The target is a gamma-glutamylcyclotransferase AIG2-like domain-containing protein from Flavobacteriaceae.

Target sequence: MPHLFTYGTLQDPYIQQQVFGRSLEGSPDVLNGFRISPEKIMGRYLVAEETNSTEDRIEGVVYELEQNELTKADQYEGAAYKKKKVGLKSGKTAWVYIRA

Starting binder, a 119-residue nanobody: QLQLVESGGGLVQPGGSLRLSCEASGSVDSINAGAWYRQAPGKQRELVAWISRSGNALYADSVKGRFTISRDNAKNTVYLQMNSLRPEDTAIYYCAAQVLTSGKLRFHWGKGTPVTVSS

The two are predicted to dock like this:
Amino acid sequence: MPHLFTYGTLQDPYIQQQVFGRSLEGSPDVLNGFRISPEKIMGRYLVAEETNSTEDRIEGVVYELEQNELTKADQYEGAAYKKKKVGLKSGKTAWVYIRA
Amino acid sequence: QLQLVESGGGLVQPGGSLRLSCEASGSVDSINAGAWYRQAPGKQRELVAWISRSGNALYADSVKGRFTISRDNAKNTVYLQMNSLRPEDTAIYYCAAQVLTSGKLRFHWGKGTPVTVSS
């Protein structure tokens, strides 16, 4: 399965239960070359943006998902986000949600 | 044995303030994400505030601008500063945290601390 790197409320097990029907076990990881945008989506939600700066990074959590669970994550994040495939500090390849 | 212990709840008048604390004790490598939930009688438990490992915070609309979540990693503690309290804030407040132990994140709930906002 696919890996999903998270930096917001998808890390919340209560949200995970609502979205996936289960709580997930994840591992801490780092996404280099990205930052959390100073501008939130709709003034409320965190969003990552790619800067390609060696000084920027996001600390987050990576989860292994089933393919159908990745589809459920897409539905939860909605049209304000899109997925991008990235390399993490651990060497894992994962999806991350960024501004659409 | 890991425990999340809430403190700081109580009875307060409308417009007042309380500061909740949630300390993680036991075999804790670190707290990754922390949160406060609340549950009023007859209602579903709801997320009040969430804070990332790096300190990025999110809030429910009903508390935004009045509540502030913060953390002290040296003390393994998460805080909720509650200002301008209203009767509708009356609930049992639960701390929740993702705790890192042996390379794995696991979620824990506190037992809850009651907050009553009433004249």

The site comprises target Tyr7 to Tyr14, a patch formed by Gly26, Pro28 and the strand from Glu59 to Tyr63, and a region running from Ile36 to the loop residues Arg44, Tyr45 and Leu46. Numbering is sequential along each chain and follows no antibody scheme. All structures and binding outcomes here are computed, not measured.

In the starting model, the binder's CDR2 rests against target Tyr45 and Leu46, its CDR3 spans target Pro13, Pro28 and Val61, and its framework meets target Asp12 and Tyr14. Binder Arg53 and Asp61 form salt bridges with target Glu59 and Arg44, respectively.

The first variant carries Leu100Ile in CDR3. Of the two, the starting design and this variant, the better predicted binder is the variant. Leucine only grazes target Pro28, whereas isoleucine packs against it, suggesting that branching nearer the backbone suits the proline ring. Binder Arg53 and Leu105 add packing with target Glu59 and Gly26, although binder Gln98 loses its hydrogen bond to target Tyr63. The variant becomes the running best.

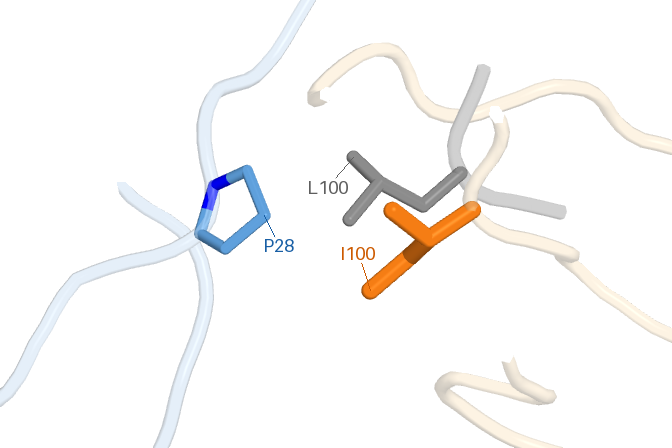
Leu100Ile beside target Pro28, with the old side chain in gray, the new one in orange and target residues in blue. Throughout, dashed lines are the polar contacts of just the one model drawn; the discussion ignores those that don't recur across predictions.

The next variant pairs Asn56Ser in CDR2 with Leu105Val in CDR3. The predicted effect on binding is strongly negative. In the running best, binder Asn56 lies against target Leu46, and binder Leu105 covers target Gly26, Pro28 and Val61. Both replacements are shorter and may fall short of these surfaces, but the variant cannot be placed reliably on the target. Neither is kept.

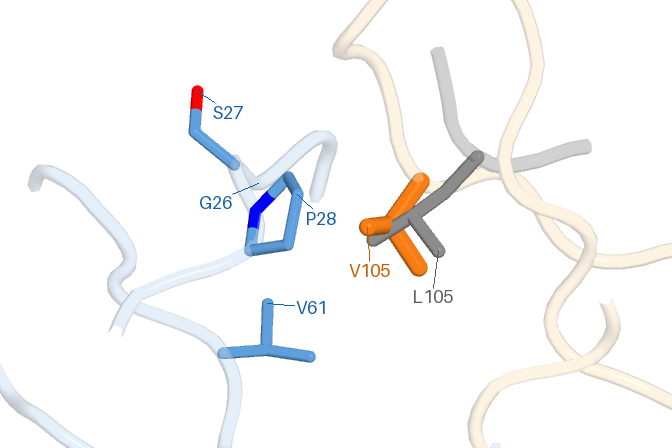
Leu105Val with target Gly26, Pro28 and Val61.

As for Ala57Ser in CDR2 with Phe107Glu in CDR3, the binder is expected to end up binding far worse. Binder Ala57 only brushes target Lys40, while binder Phe107 sits against target Pro13. No dependable complex emerges for the variant. Trading an aromatic ring for a negative charge near target Asp12 is a plausible cost, though the serine's share is unknown.

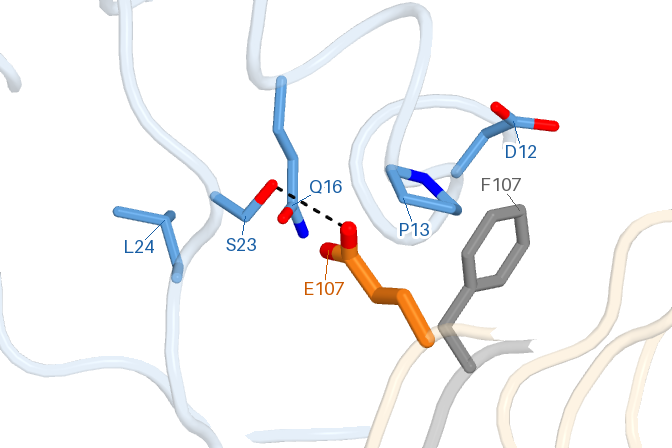
Phe107Glu near target Asp12, Pro13 and Gln16.

Asn56Tyr and Ile100Arg come next. Between this variant and the running best, the prediction favors the running best by a wide margin. The original residues contact target Leu46 and Pro28, respectively, and the positions of their replacements are uncertain. Tyrosine may be too bulky, or arginine too long and polar for the proline surface.

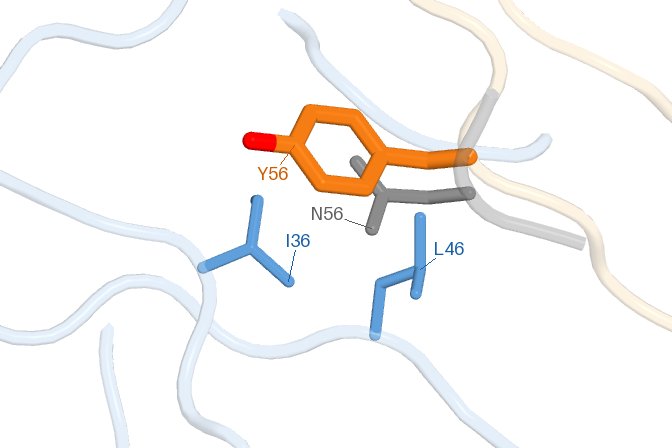
Asn56Tyr with target Ile36 and Leu46.

Another variant combines Leu58Phe in CDR2 with Gln98Asn in CDR3. The computed effect on binding is positive. Where leucine touches target Leu46, the broader phenylalanine ring reaches target Thr9, Arg44 and Tyr45. Asparagine keeps glutamine's contact with target Pro13 and adds a hydrogen bond to the backbone of target Gln11. Binder Trp50 also gains packing on that glutamine, and the backbone of binder Tyr59 bonds to target Arg44. Either substitution could account for the gain, and both enter the running best.

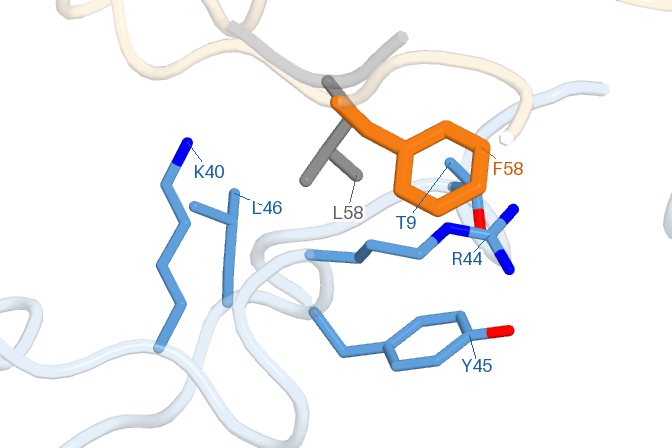
Leu58Phe among target Thr9, Arg44, Tyr45 and Leu46.

With the reversion Ile100Leu, the binder ends up binding worse in the model. In this background both side chains only skim target Pro28, so the contacts do not explain the difference. The result does agree with the earlier preference for isoleucine, which stays.

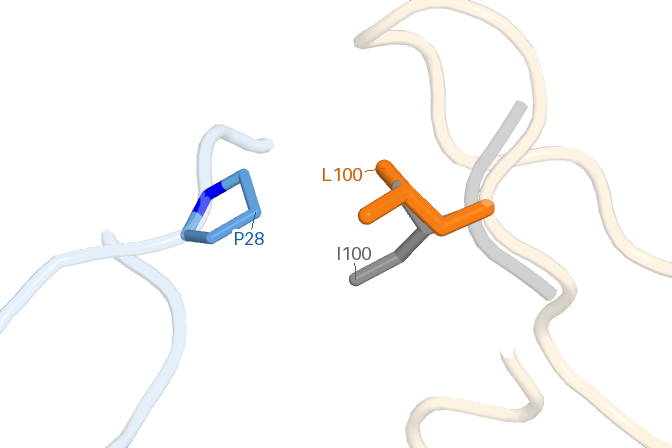
Ile100Leu beside target Pro28.

Asn56Ser and Leu105Val return, now on the current running best. Of the two designs, the running best is by far the better predicted binder. Its Asn56 contacts target Ile36 and Leu46, and its Leu105 contacts target Gly26 and Val61. The variant again has no trustworthy placement, so the substitutions at binder positions 58 and 98 do not appear to make up for shortening this pair.

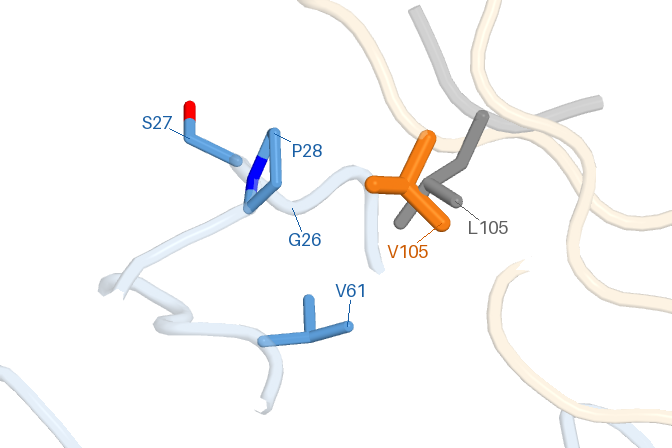
Leu105Val with target Gly26, Ser27, Pro28 and Val61.

The modelled effect of Ser54Gly with Asn56Ser, both in CDR2, is strongly negative. Binder Ser54 has a marginal contact with target Glu59, and glycine makes no consistent contact. Serine at 56 still reaches target Leu46 but no longer Ile36, and the backbone of binder Tyr59 loses its bond to target Arg44. Reduced coverage of the two hydrophobic residues is a possible cause, though this pair does not isolate it.

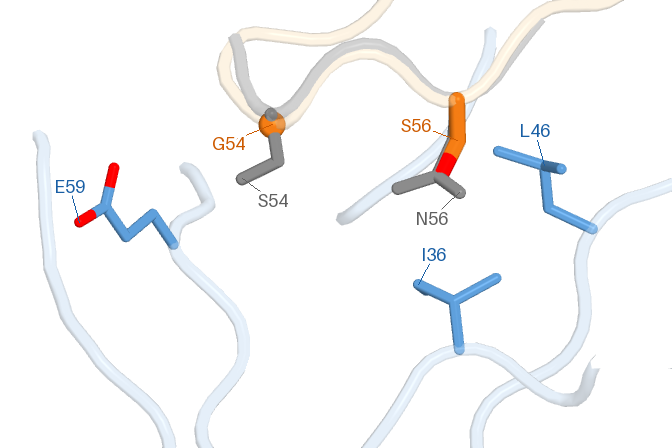
Asn56Ser and Ser54Gly with target Ile36, Leu46 and Glu59.

As for Ala33Asn in CDR1 together with Ser54Gly, the binder is predicted to bind better. Alanine scarcely reaches target Gln11, whereas the asparagine amide donates a hydrogen bond to target Asp12. Glycine again gives up the faint contact with target Glu59. Binder Trp50 gains a bond to target Asp12 and binder Arg53 packs against Glu59, while binder Tyr37 and Asn98 lose packing on target Asp12 and Pro13. The new polar contacts offer a likely explanation, but glycine's flexibility could also contribute. Both substitutions are carried forward.

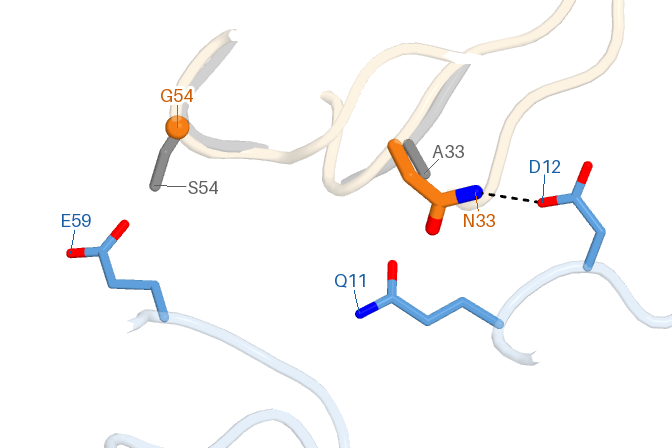
Ala33Asn and Ser54Gly with target Gln11, Asp12 and Glu59.

Ser52Thr in CDR2 is next paired with Leu105Tyr. Of this variant and the running best, the latter is computed to bind much better. Binder Ser52 lies at the edge of contact with target Tyr7, and binder Leu105 fits against target Pro28 and Val61. A tyrosine ring may be too large for that spot, but without a reliable model of the complex this remains a guess.

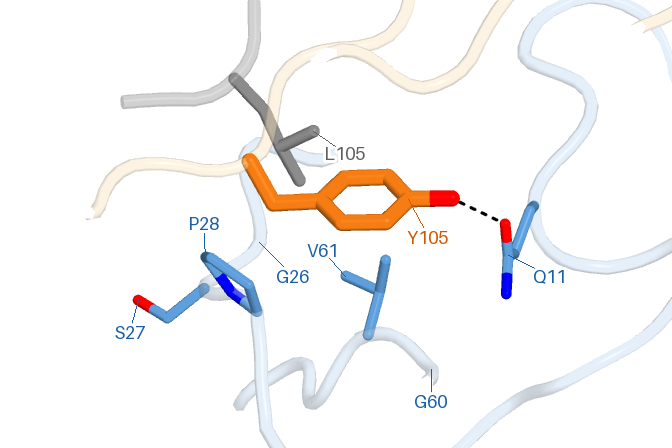
Leu105Tyr near target Gly26, Pro28, Gly60 and Val61.

The predicted effect of Trp50Leu alone, in CDR2, is neutral. Tryptophan covers target Gly8, Thr9 and Gln11 and bonds to Asp12, while leucine retains only Thr9. Binder Asn33 switches its hydrogen bond from target Asp12 to the Tyr7 backbone, and binder Asn32 engages target Gly60 and the Glu59 backbone. Meanwhile, binder Tyr37 loses its packing on target Tyr14, and binder Asn98 its bond to target Gln11. Gains and losses seem to cancel, and the running best keeps tryptophan.

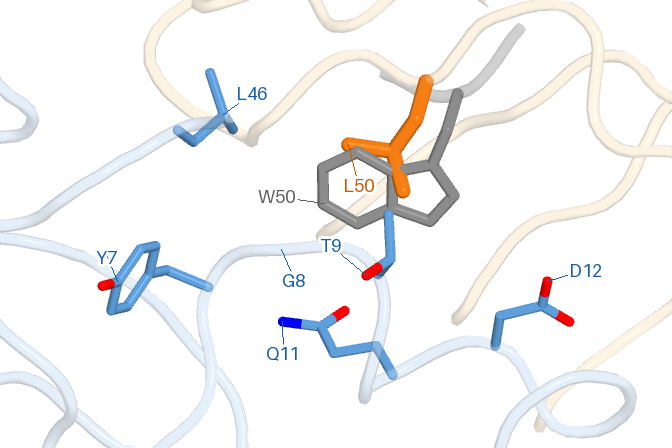
Trp50Leu with target Gly8, Thr9, Gln11 and Asp12.

With Asn56Ser on its own, the binder ends up with far worse predicted binding. Serine again holds on to target Leu46 and loses Ile36. Binder Asn33 and Trp50 lose their hydrogen bonds to target Asp12, although binder Tyr37 and Phe107 gain packing there. This substitution is thus enough for a large loss, perhaps because asparagine's extra reach helps seat the surrounding interface, and it probably contributes to the losses in the earlier pairs containing it.

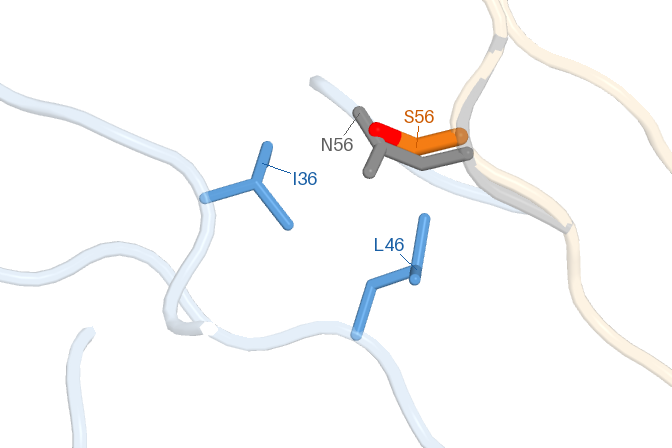
Asn56Ser beside target Ile36 and Leu46.

The next variant has Asn98Met and Leu105Gln, both in CDR3. The better binder in the prediction is the running best, and the gap is large. Methionine cannot reproduce the amide's hydrogen bond to the backbone of target Gln11, and glutamine would bring a polar group to the nonpolar target Pro28 and Val61. Either could matter, but the variant's binding geometry is unresolved.

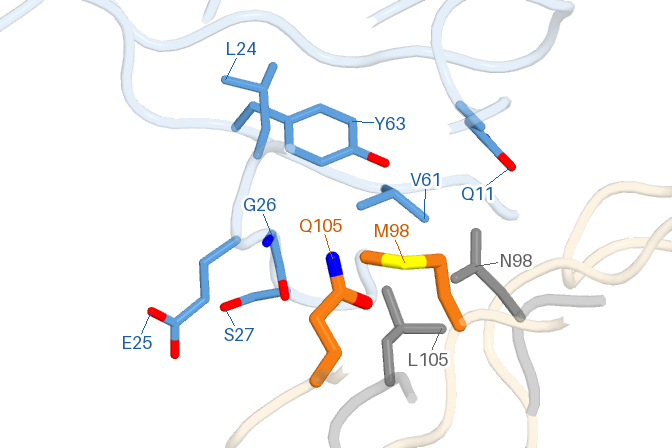
Leu105Gln and Asn98Met with target Gln11, Gly26, Val61 and Tyr63.

For Ala35Gly in CDR1 with Gly103Arg in CDR3, the expected effect on binding is strongly negative. The original residues make only glancing contact with target Asp12 and Pro28, respectively, and the variant finds no convincing position. The contacts do not explain so large a loss. Adding one glycine and removing another might alter the binder's own conformation.

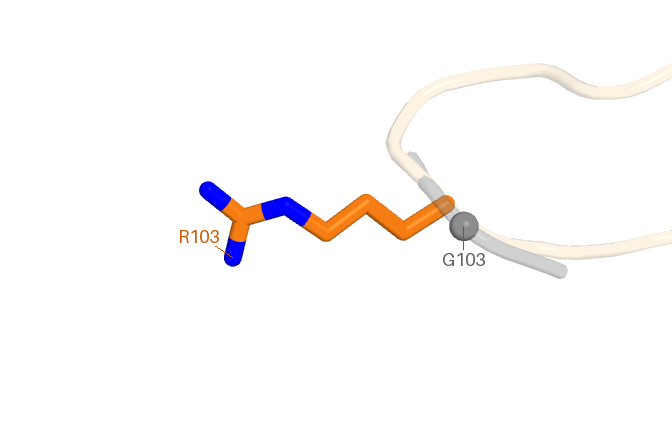
Gly103Arg, with the variant laid onto the earlier design's pose and no target residue close enough to draw.

As for Asn33Pro with Phe58Ile, the binder is modelled as binding far worse. Proline cannot donate asparagine's hydrogen bond to target Asp12, and it constrains the backbone. Isoleucine lacks the flat ring that spans target Thr9, Arg44 and Tyr45. The new complex is too uncertain to show either loss directly, and the two cannot be separated.

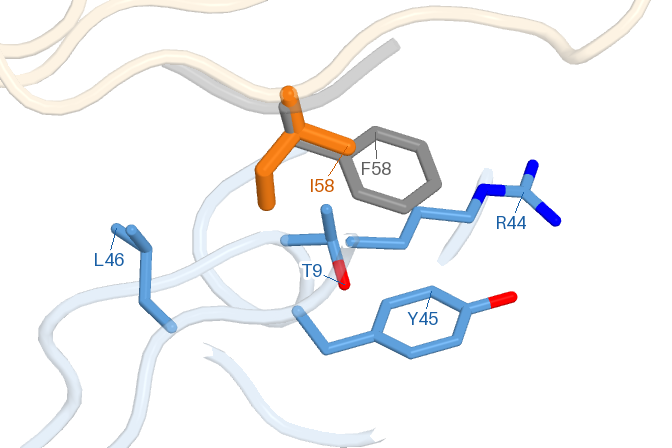
Phe58Ile among target Thr9, Arg44, Tyr45 and Leu46.

Phe58Asn is then combined with the reversion Asn98Gln. Of the variant and the running best, the running best is predicted to be much the stronger binder. A small amide replaces the ring lying against target Thr9, Arg44 and Tyr45, while the longer side chain at 98 may shift the bond to the target Gln11 backbone. With no reliable arrangement for the variant, both explanations are tentative.

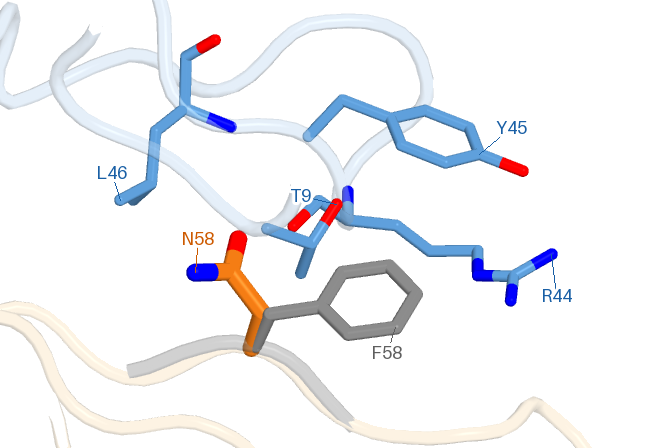
Phe58Asn, with the variant laid onto the earlier design's pose, near target Thr9, Arg44, Tyr45 and Leu46.

Trp50Leu and Ser52Thr now appear together. Their computed effect on binding is positive. Of tryptophan's contacts, leucine again keeps only target Thr9, and threonine lightly touches target Leu46 as well as the Tyr7 that serine grazes. Binder Asn32 again engages target Glu59 and Gly60, and binder Asn33 trades target Asp12 for the Tyr7 backbone. Binder Tyr37 and Asn56 lose packing on target Tyr14 and Leu46. Since Trp50Leu alone is neutral, threonine appears to tip the balance in this setting, possibly because its added methyl group uses space freed by the smaller residue at 50. Both are kept.

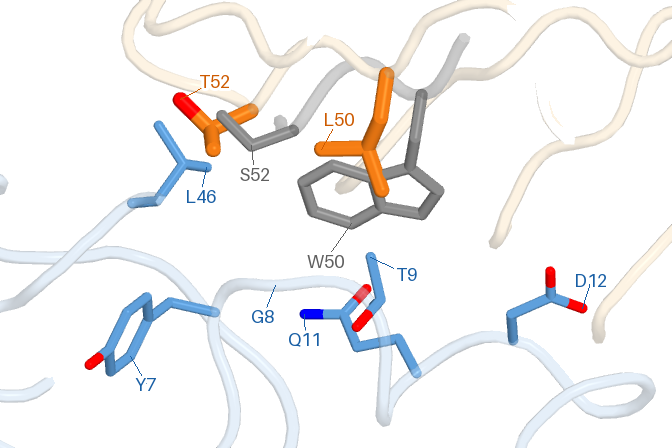
Trp50Leu and Ser52Thr with target Tyr7, Thr9, Gln11, Asp12 and Leu46.

This variant is the overall best, with far better predicted binding than the starting design and a confidently modelled interface. It carries Ala33Asn, Trp50Leu, Ser52Thr, Ser54Gly, Leu58Phe, Gln98Asn and Leu100Ile.

Final sequence: QLQLVESGGGLVQPGGSLRLSCEASGSVDSINNGAWYRQAPGKQRELVALITRGGNAFYADSVKGRFTISRDNAKNTVYLQMNSLRPEDTAIYYCAANVITSGKLRFHWGKGTPVTVSS

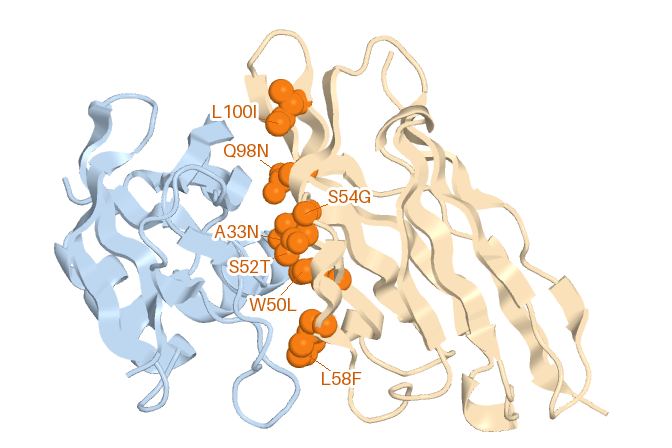
The whole final complex, with the target in pale blue, the binder in pale orange and side chains that differ from the start as orange spheres.

Against this target, the predictions favor a hydrogen-bonded center flanked by closely fitted packing. Short amides serve the center: binder Asn32, Asn33 and Asn98 all bond to target Gln11 in the final model, with Asn32 also reaching the target backbone at Glu59 and Asn33 at Tyr7 and Gly8. Binder Tyr37 bonds to target Asp12, and binder Arg53 and Asp61 supply opposite charges for target Glu59 and Arg44, although these three positions, like 32, are never varied.

On the flanks, the predictions favor binder Phe58 against target Arg44 and Tyr45, binder Asn56 against target Ile36, binder Ile100 against target Pro28 and binder Leu105 against target Val61. The rings of binder Phe107 and Trp109 cover target Pro13 and Tyr14, and leucine at binder position 50 is favored when threonine accompanies it at 52.

The clearest things to avoid are serine at binder position 56 and, less severely, leucine at 100, each disfavored on its own. Replacing binder Leu105, putting isoleucine or asparagine at 58, and introducing charge at 100, 103 or 107 all accompany large predicted losses, but only in pairs of substitutions, so those cautions are less certain.